The target is an RsmD family RNA methyltransferase from Propionibacteriaceae: MRIIAGLARGQTLRVPPGDRTRPTTDRVREAIFSFLTSWTGNLDAPQDAQLAGLRVLDLFAGSGAIAIEALSRGARQVVLVESDRGAAEVIRANLAATSTAGRAQLVTSTVNAYLSGPATSFDVVWADPPYVMGTQEVNRIIAEVAAKWLADDGIIIVERSCRDESITWPRGFADTWQRRYGETVCCFGRPARNQEEQ

The starting design is an 87-residue minibinder: QYFTLNDIAYYLKGYVGLEVRKKVISSYHKFLKEKEKEAGKEATKTAAKKKKLISLAFVEFMEGFAKKSKNRKALEKLLKDFKKLLQ

Predicted structure:
């Protein structure tokens, strides 16, 4: 697992124990971040500034690969939520090794506990929930994020198994789509809003 | 009183939505690149000098850009407020 672009490009990340057989691939991360970069208008910026100004929430952060990729590409701040103490130590080591800790906040708690606290909005919310989490609970998390934690023109990205039941987006999420990468399906959703025309 | 590129990108979010923000940022980066060439290495030698160049270039850029935009009112308000932050 390796950072693809920006300040930490080419650095290898440590992976938490017990998740060795099917990690999110570097290829999947590259595809999704290429999409995110095109959305920001920063395509002409250096790779380390292409996500400048964006706040990113990494729910179920795991190794921190998503968060660190965003920070490497210039994200203003990332919040990582990870409840497993061993995975949290791996995240701290990866943040230190990539020199990205100064713009990262690691929250060692469950996603439910984090989302129950005082809300702030994020431009990108990424969720890779554990396999055992049922679709009804994933839908509840998406709804809570959409209601309190997502910027007006933000995007939610959810990683699912191709065998999982389809998620349900909140009302007003008319711009939704999926991309399949083997056994993984990445689900994208954002509000259908026309605020830019005002 | 002076700001980084990250600060300015974040500041824009308070005034315009994503599609307008994309246009502003893309155009400003091109403008800034030319200003950095004109200013030379000394103007970007320290973080403080770099912030000054970035902030003043943004003011100059926006004075021209806002007048030609479909979002003129929001961008002119943004510029007025930004200038106050530099004082």
């Amino acid at each position: 697992m390796r950072i693809i672009a920006g300040l930490a490009r080419g650095q290898t990340l440590r992976v938490p124990p017990g998740d060795r057989t099917r990690p999110t691939t570097d290829r999947v991360r590259e595809a999704i971040f290429s999409f995110l970069t095109s959305w920001t208008g920063n395509l002409d910026a250096p790779q380390d500034a292409q996500l400048a100004g964006l706040r990113v929430l990494d729910l179920f952060a795991g190794s921190g690969a998503i968060a660190i990729e965003a920070l490497s590409r210039g994200a203003r701040q990332v919040v990582l939520v990870e409840s497993d103490r061993g995975a949290a130590e791996v995240i701290r080591a990866n943040l230190a090794a990539t020199s990205t800790a100064g713009r990262a906040q690691l929250v060692t708690s469950t996603v439910n506990a984090y989302l129950s606290g005082p809300a702030t909005s994020f431009d990108v919310v990424w969720a890779d929930p554990p396999y055992v989490m049922g679709t009804q609970e994933v839908n509840r998390i998406i709804a809570e994020v959409a209601a309190k934690w997502l910027a007006d023109d933000g995007i939610i990205i959810v990683e699912r198994s191709c065998r999982d039941e389809s998620i349900t987006w909140p009302r007003g999420f008319a711009d939704t789509w999926q991309r399949r990468y083997g056994e993984t399906v990445c689900c994208f959703g954002r509000p259908a809003r026309n605020q830019e025309e005002q | 009183q002076y700001f980084t590129l990250n600060d300015i990108a974040y500041y824009l979010k308070g005034y315009v939505g994503l599609e307008v923000r994309k246009k502003v940022i893309s155009s400003y980066h091109k403008f800034l690149k030319e200003k950095e060439k004109e200013a030379g290495k000394e103007a970007t030698k320290t973080a403080a000098k770099k912030k000054k160049l970035i902030s003043l270039a943004f003011v100059e850029f926006m004075e021209g850009f806002a007048k030609k935009s479909k979002n003129r009112k929001a961008l002119e308000k943004l510029l007025k407020d930004f200038k106050k932050l530099l004082q």

The site is mostly loops. The binder's first helix lies against target A52, G53, G74, R76 and D123. Its second helix runs past target D153, the helical residues W39 and T40, and the loop from G41 to A45. All structures and outcomes here are computed predictions, with no measurements behind them. Each step mutates the baseline, the best design so far.

## Step 1: K13→R/L18→Y

Binder K13, in helix 1, hydrogen-bonds to the backbone of target G53 and forms a salt bridge with D123. Binder L18, in helix 2, rests against target W39 and D153. For this binder, K13→R/L18→Y is predicted to hinder binding. The variant has no reliable pose, so its contacts are unknown. Either larger side chain could be responsible, and neither is kept.

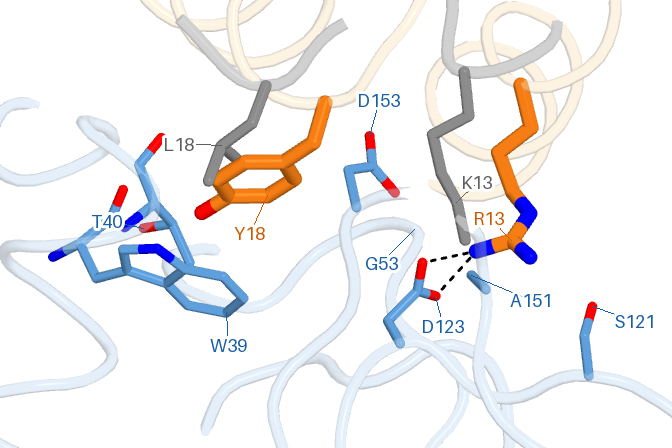
K13→R and L18→Y near target W39, G53, D123 and D153, with old side chains gray, new ones orange and target residues blue. Each close-up shows one of several predicted models, with close polar atoms joined by dashes; the description keeps to bonds found in a majority of the models.

## Step 2: S26→Y

Binder S26, in helix 2, hydrogen-bonds to target D44. If S26→Y is introduced, binding is expected to weaken, so serine stays. The variant cannot be placed with confidence. A bulky ring may not fit so close to the target loop.

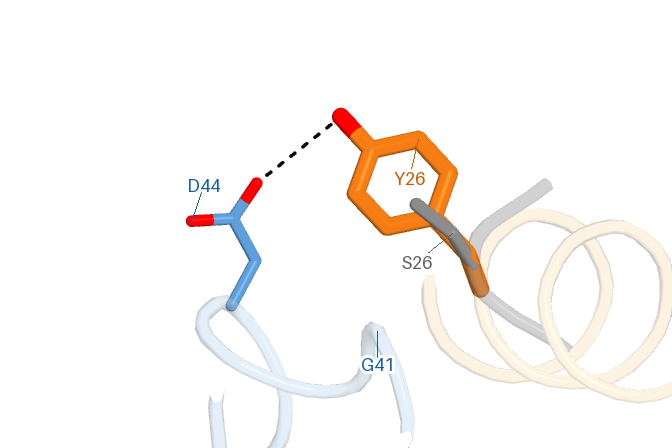
S26→Y beside target G41 and D44.

## Step 3: Y10→L/R21→V

Binder Y10, in helix 1, lies against target R76, while binder R21, in helix 2, forms a salt bridge with target D153. The likely effect of Y10→L/R21→V is weaker modelled binding, and the pair is dropped. No dependable pose emerges. Losing the aromatic ring, the positive charge or both could account for the result.

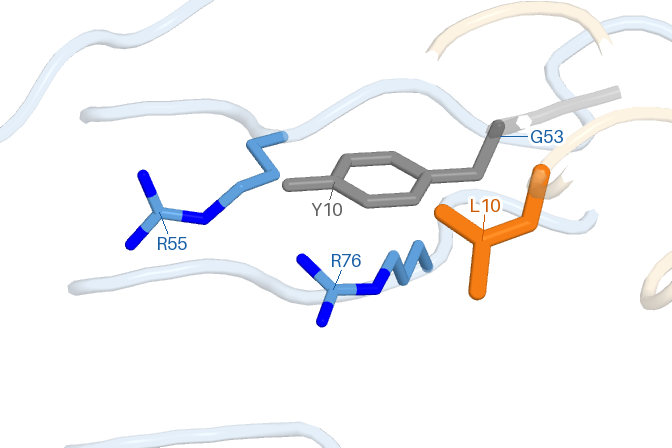
Y10→L with target G53, R55 and R76.

## Step 4: N6→I

Binder N6, in helix 1, touches target A52 and R76 and hydrogen-bonds to the backbones of G53 and G74. Its own backbone bonds to R76. Carrying N6→I, the modelled complex appears less stable than the baseline, which stands. The new geometry is uncertain, but isoleucine's side chain cannot form hydrogen bonds and probably suits this polar spot poorly.

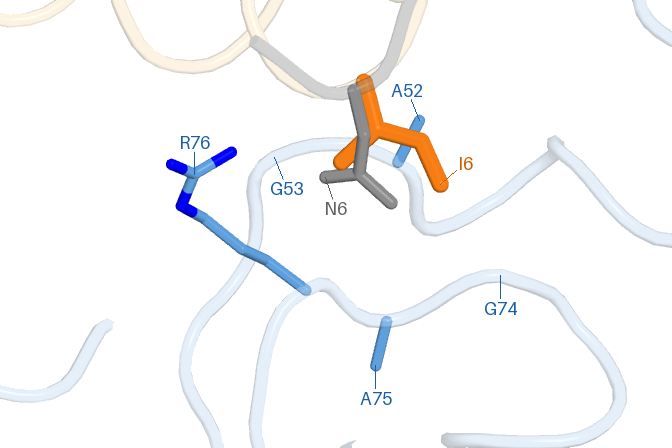
N6→I, laid onto the earlier design's pose, among target A52, G53, G74 and R76.

## Step 5: D7→W

Binder D7, in helix 1, forms a salt bridge with target R76. Variant D7→W shows a predicted loss in affinity and is set aside. Its placement is unresolved, though a plausible cause is that a large neutral ring replaces the charge that complements the arginine.

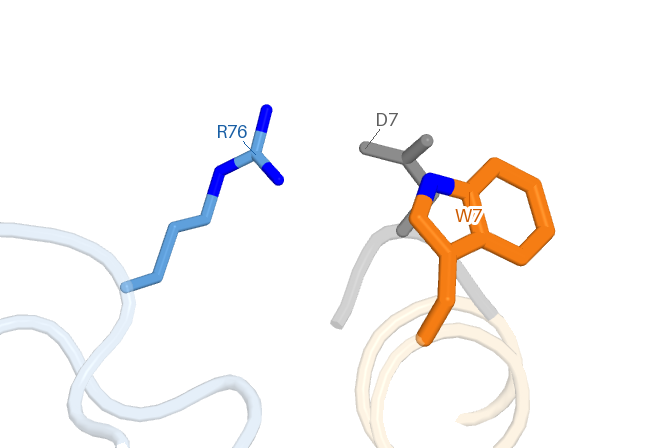
D7→W beside target R76.

## Step 6: L18→R/V20→K

In binder helix 2, L18 touches target W39 and D153, whereas V20 has no persistent partner on the target. With L18→R/V20→K, computed binding deteriorates versus the baseline, and both are discarded. There is no trustworthy pose to inspect. Arginine may be a poorer neighbor for target W39 than leucine, but its effect cannot be separated from the lysine's.

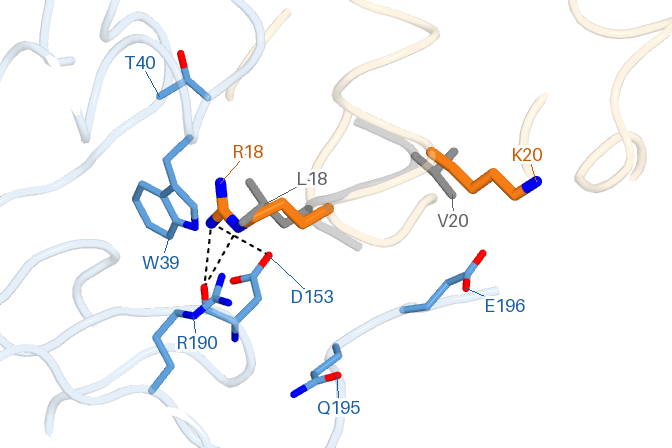
L18→R and V20→K, with target residues including W39, D153, R190 and E196.

## Step 7: H29→N

Binder H29, in helix 2, hydrogen-bonds to target N42 and leans on A45. For this binder, H29→N is predicted to be binding-neutral, and the baseline keeps histidine. Asparagine retains the A45 contact without the hydrogen bond, suggesting that this bond contributes little.

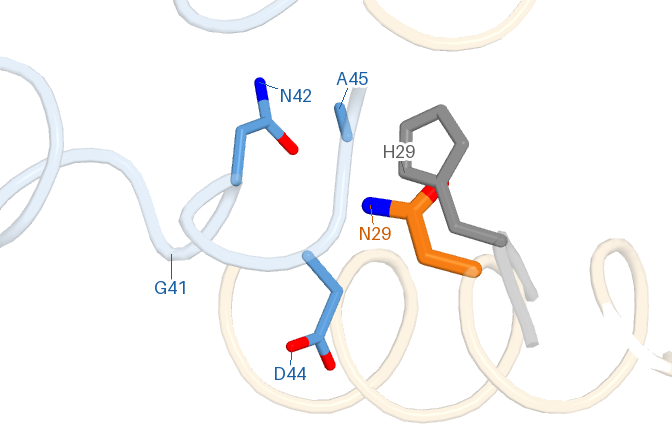
H29→N beside target G41, N42, D44 and A45.

## Step 8: Y10→M

Binder Y10, which rests on target R76, now changes alone. If Y10→M is introduced, binding is expected to weaken, leaving the starting design as the baseline. The variant finds no convincing position on the target. Flexible methionine may be a poor substitute for a flat ring against arginine.

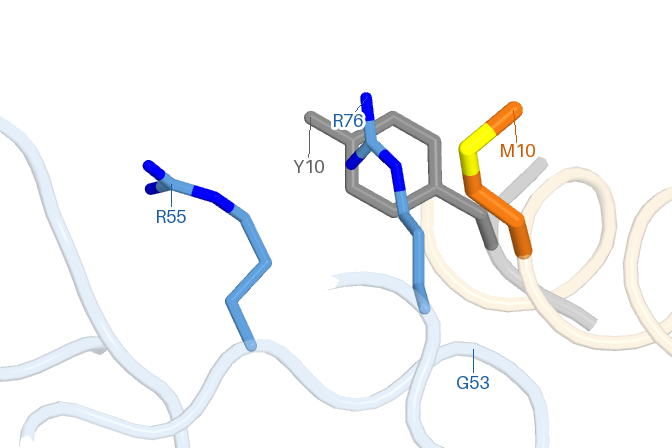
Y10→M with target G53, R55 and R76.

## Step 9: T4→D/N71→H

Binder T4 and N71 both sit in loops, and neither touches the target consistently. The likely effect of T4→D/N71→H is much stronger modelled binding, and this variant becomes the baseline.

Binder H71 lies against target E197 and hydrogen-bonds to it, while binder H29 gains a contact with target D44. Binder D4 still has no lasting partner. The new attachment at E197 is a plausible source of the gain, but the aspartate could act indirectly, for example by stabilizing the start of helix 1. The credit belongs to the pair.

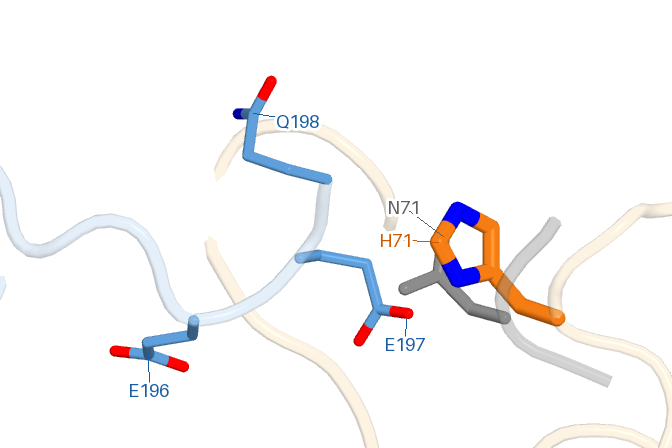
N71→H near target E196, E197 and Q198.

## Step 10: N6→D

Binder N6 still touches target A52 and R76, with hydrogen bonds to G53, G74 and R76. Carrying N6→D, the modelled complex appears more stable than the baseline, and the mutation is carried forward.

Aspartate keeps the bond to the G53 backbone and the packing against R76, and adds a salt bridge to that arginine. The position's other contacts disappear. Elsewhere, binder L5 meets target P46, binder I25 meets target G41, and the backbone of binder L18 bonds to target D153, while binder S26 loses its bond to target D44. Aspartate is nearly the same shape as asparagine, so it probably adds charge complementarity at little steric cost.

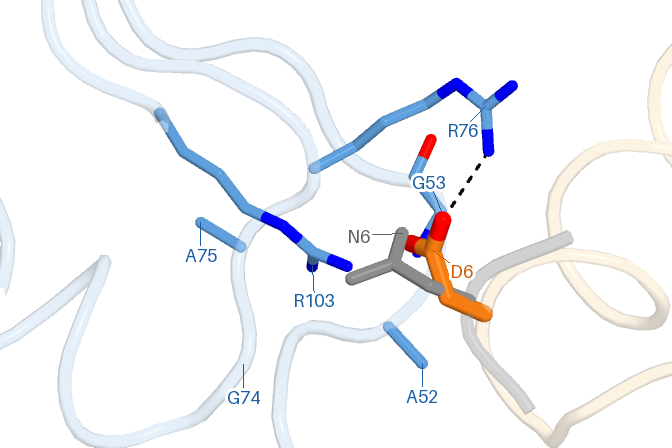
N6→D among target A52, G53, G74 and R76.

## Step 11: K22→H

Binder K22, in helix 2, lies along target W39 and T40. Variant K22→H shows a large predicted loss in affinity, so lysine stays.

Histidine instead touches target G41 and hydrogen-bonds to the backbone of S38. Binder L5 loses target P46 and A49, and the backbone bond from binder L18 to target D153 disappears. The shorter, stiffer side chain may fail to reproduce lysine's packing and so shift both helices, a cost the new hydrogen bond apparently cannot repay.

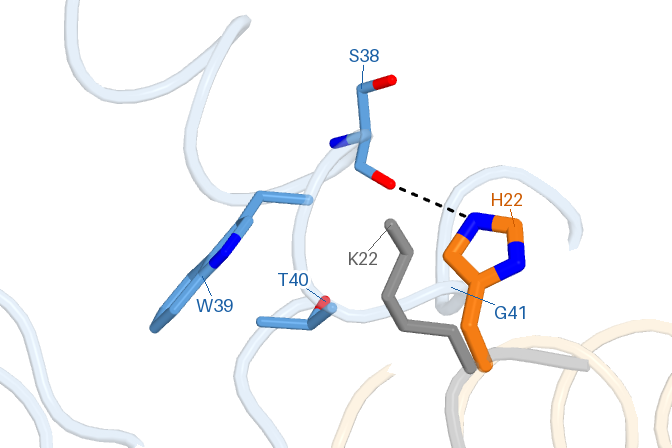
K22→H beside target S38, W39, T40 and G41.

## Step 12: Y10→M

Binder Y10 still rests on target R76, now in a baseline carrying D4, D6 and H71. With Y10→M, computed binding deteriorates sharply, and tyrosine is retained. Methionine touches both target G53 and R76, so the contacts alone do not explain the loss. A ring's broad face may engage the arginine's flat, charged group in a way that a thioether chain cannot.

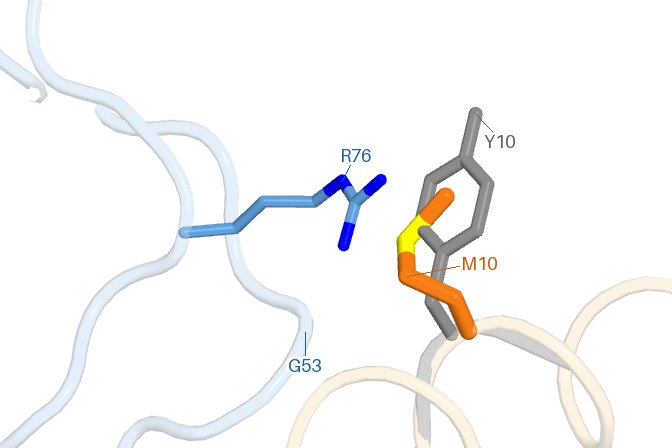
Y10→M against target G53 and R76.

## Step 13: Y10→F

This mutation removes only the hydroxyl from binder Y10, the ring against target R76. For this binder, Y10→F is predicted to leave binding about the same, and the baseline is unchanged. Phenylalanine keeps the R76 contact. Set beside the methionine results, this suggests that the ring matters and the hydroxyl is dispensable.

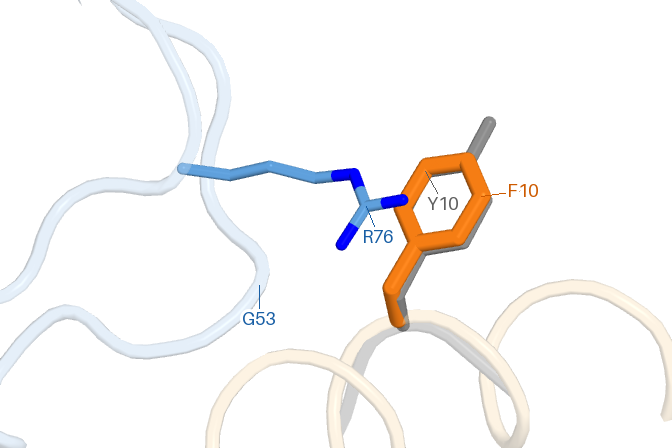
Y10→F against target G53 and R76.

## Step 14: A9→M/L18→Y

Binder A9, in helix 1, touches target A52. Binder L18 contacts target W39 and D153, bonding to the latter through its backbone. If A9→M/L18→Y is introduced, binding is expected to stay about the same, and the pair is not adopted.

Methionine still touches A52. Tyrosine keeps both packing partners and forms hydrogen bonds with W39, including its backbone, but loses the bond to D153. Binder H29 gains packing with target N42, while binder L5 and K22 lose target P46 and T40, respectively. Gains and losses may cancel, or both mutations may matter little.

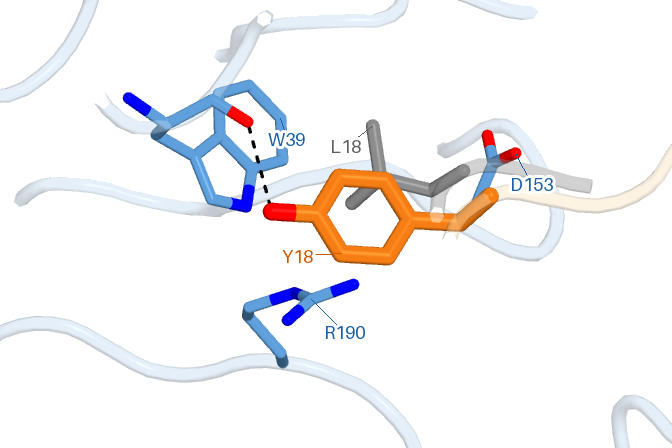
L18→Y with target W39, D153 and R190.

## Step 15: L18→F

Binder L18, with its packing against target W39 and D153 and its backbone bond to D153, now changes alone. The likely effect of L18→F is stronger modelled binding, and it joins the baseline.

Phenylalanine touches the same residues without the backbone bond, so no new partner explains the gain. Its larger nonpolar face may fit W39 better. Tyrosine offers a similar ring but appears only alongside other mutations, so either those or its hydroxyl could mask a benefit.

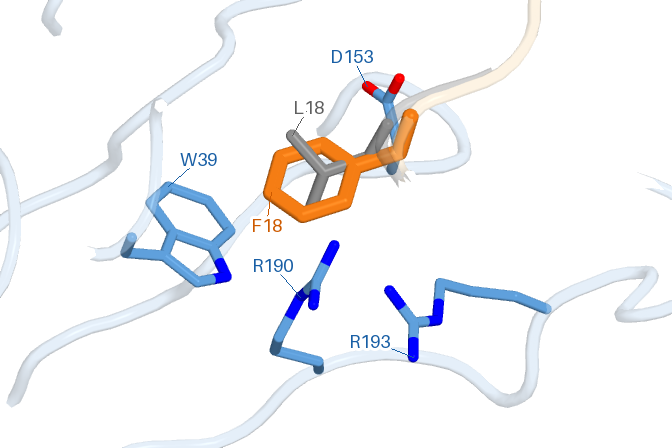
L18→F with target W39, D153, R190 and R193.

## The resulting design

The best design carries T4→D/N6→D/L18→F/N71→H. It is predicted to bind far better than the starting design, and its interface is modelled with confidence.

Its sequence is: QYFDLDDIAYYLKGYVGFEVRKKVISSYHKFLKEKEKEAGKEATKTAAKKKKLISLAFVEFMEGFAKKSKHRKALEKLLKDFKKLLQ

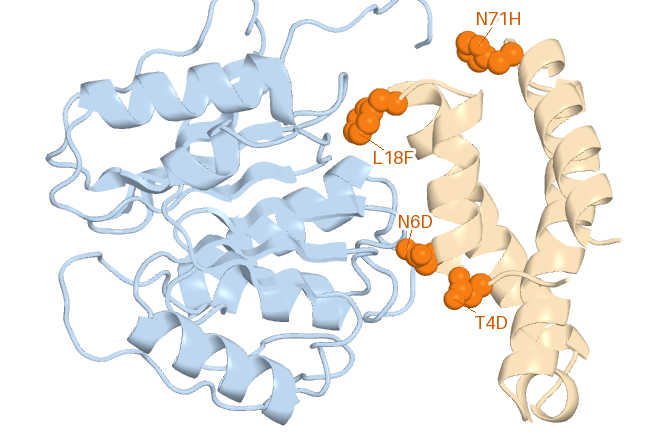
The whole final complex, with the target pale blue, the binder pale orange and side chains that differ from the start as orange spheres.

## What this target wants

Around target R76, the predictions favor acidic side chains at binder positions 6 and 7 and an aromatic ring, tyrosine or phenylalanine, at 10. They disfavor isoleucine at 6, tryptophan at 7 and methionine at 10.

Around target W39, they favor phenylalanine over leucine at binder position 18, and strongly favor lysine over histidine at 22. Beside the target's G41 loop, small serine is preferred to tyrosine at binder position 26, while 29 accepts histidine or asparagine.

Binder D4 and H71 are favored together, with histidine reaching target E197 when introduced, although that contact is not among those of the final model. Binder K13 and R21 keep their salt bridges to target D123 and D153. Neither is mutated alone, so retaining them is the cautious reading. Overall, the predictions favor matched charges and aromatic packing around target R76 and W39, and an added hydrogen bond is no assurance of improvement.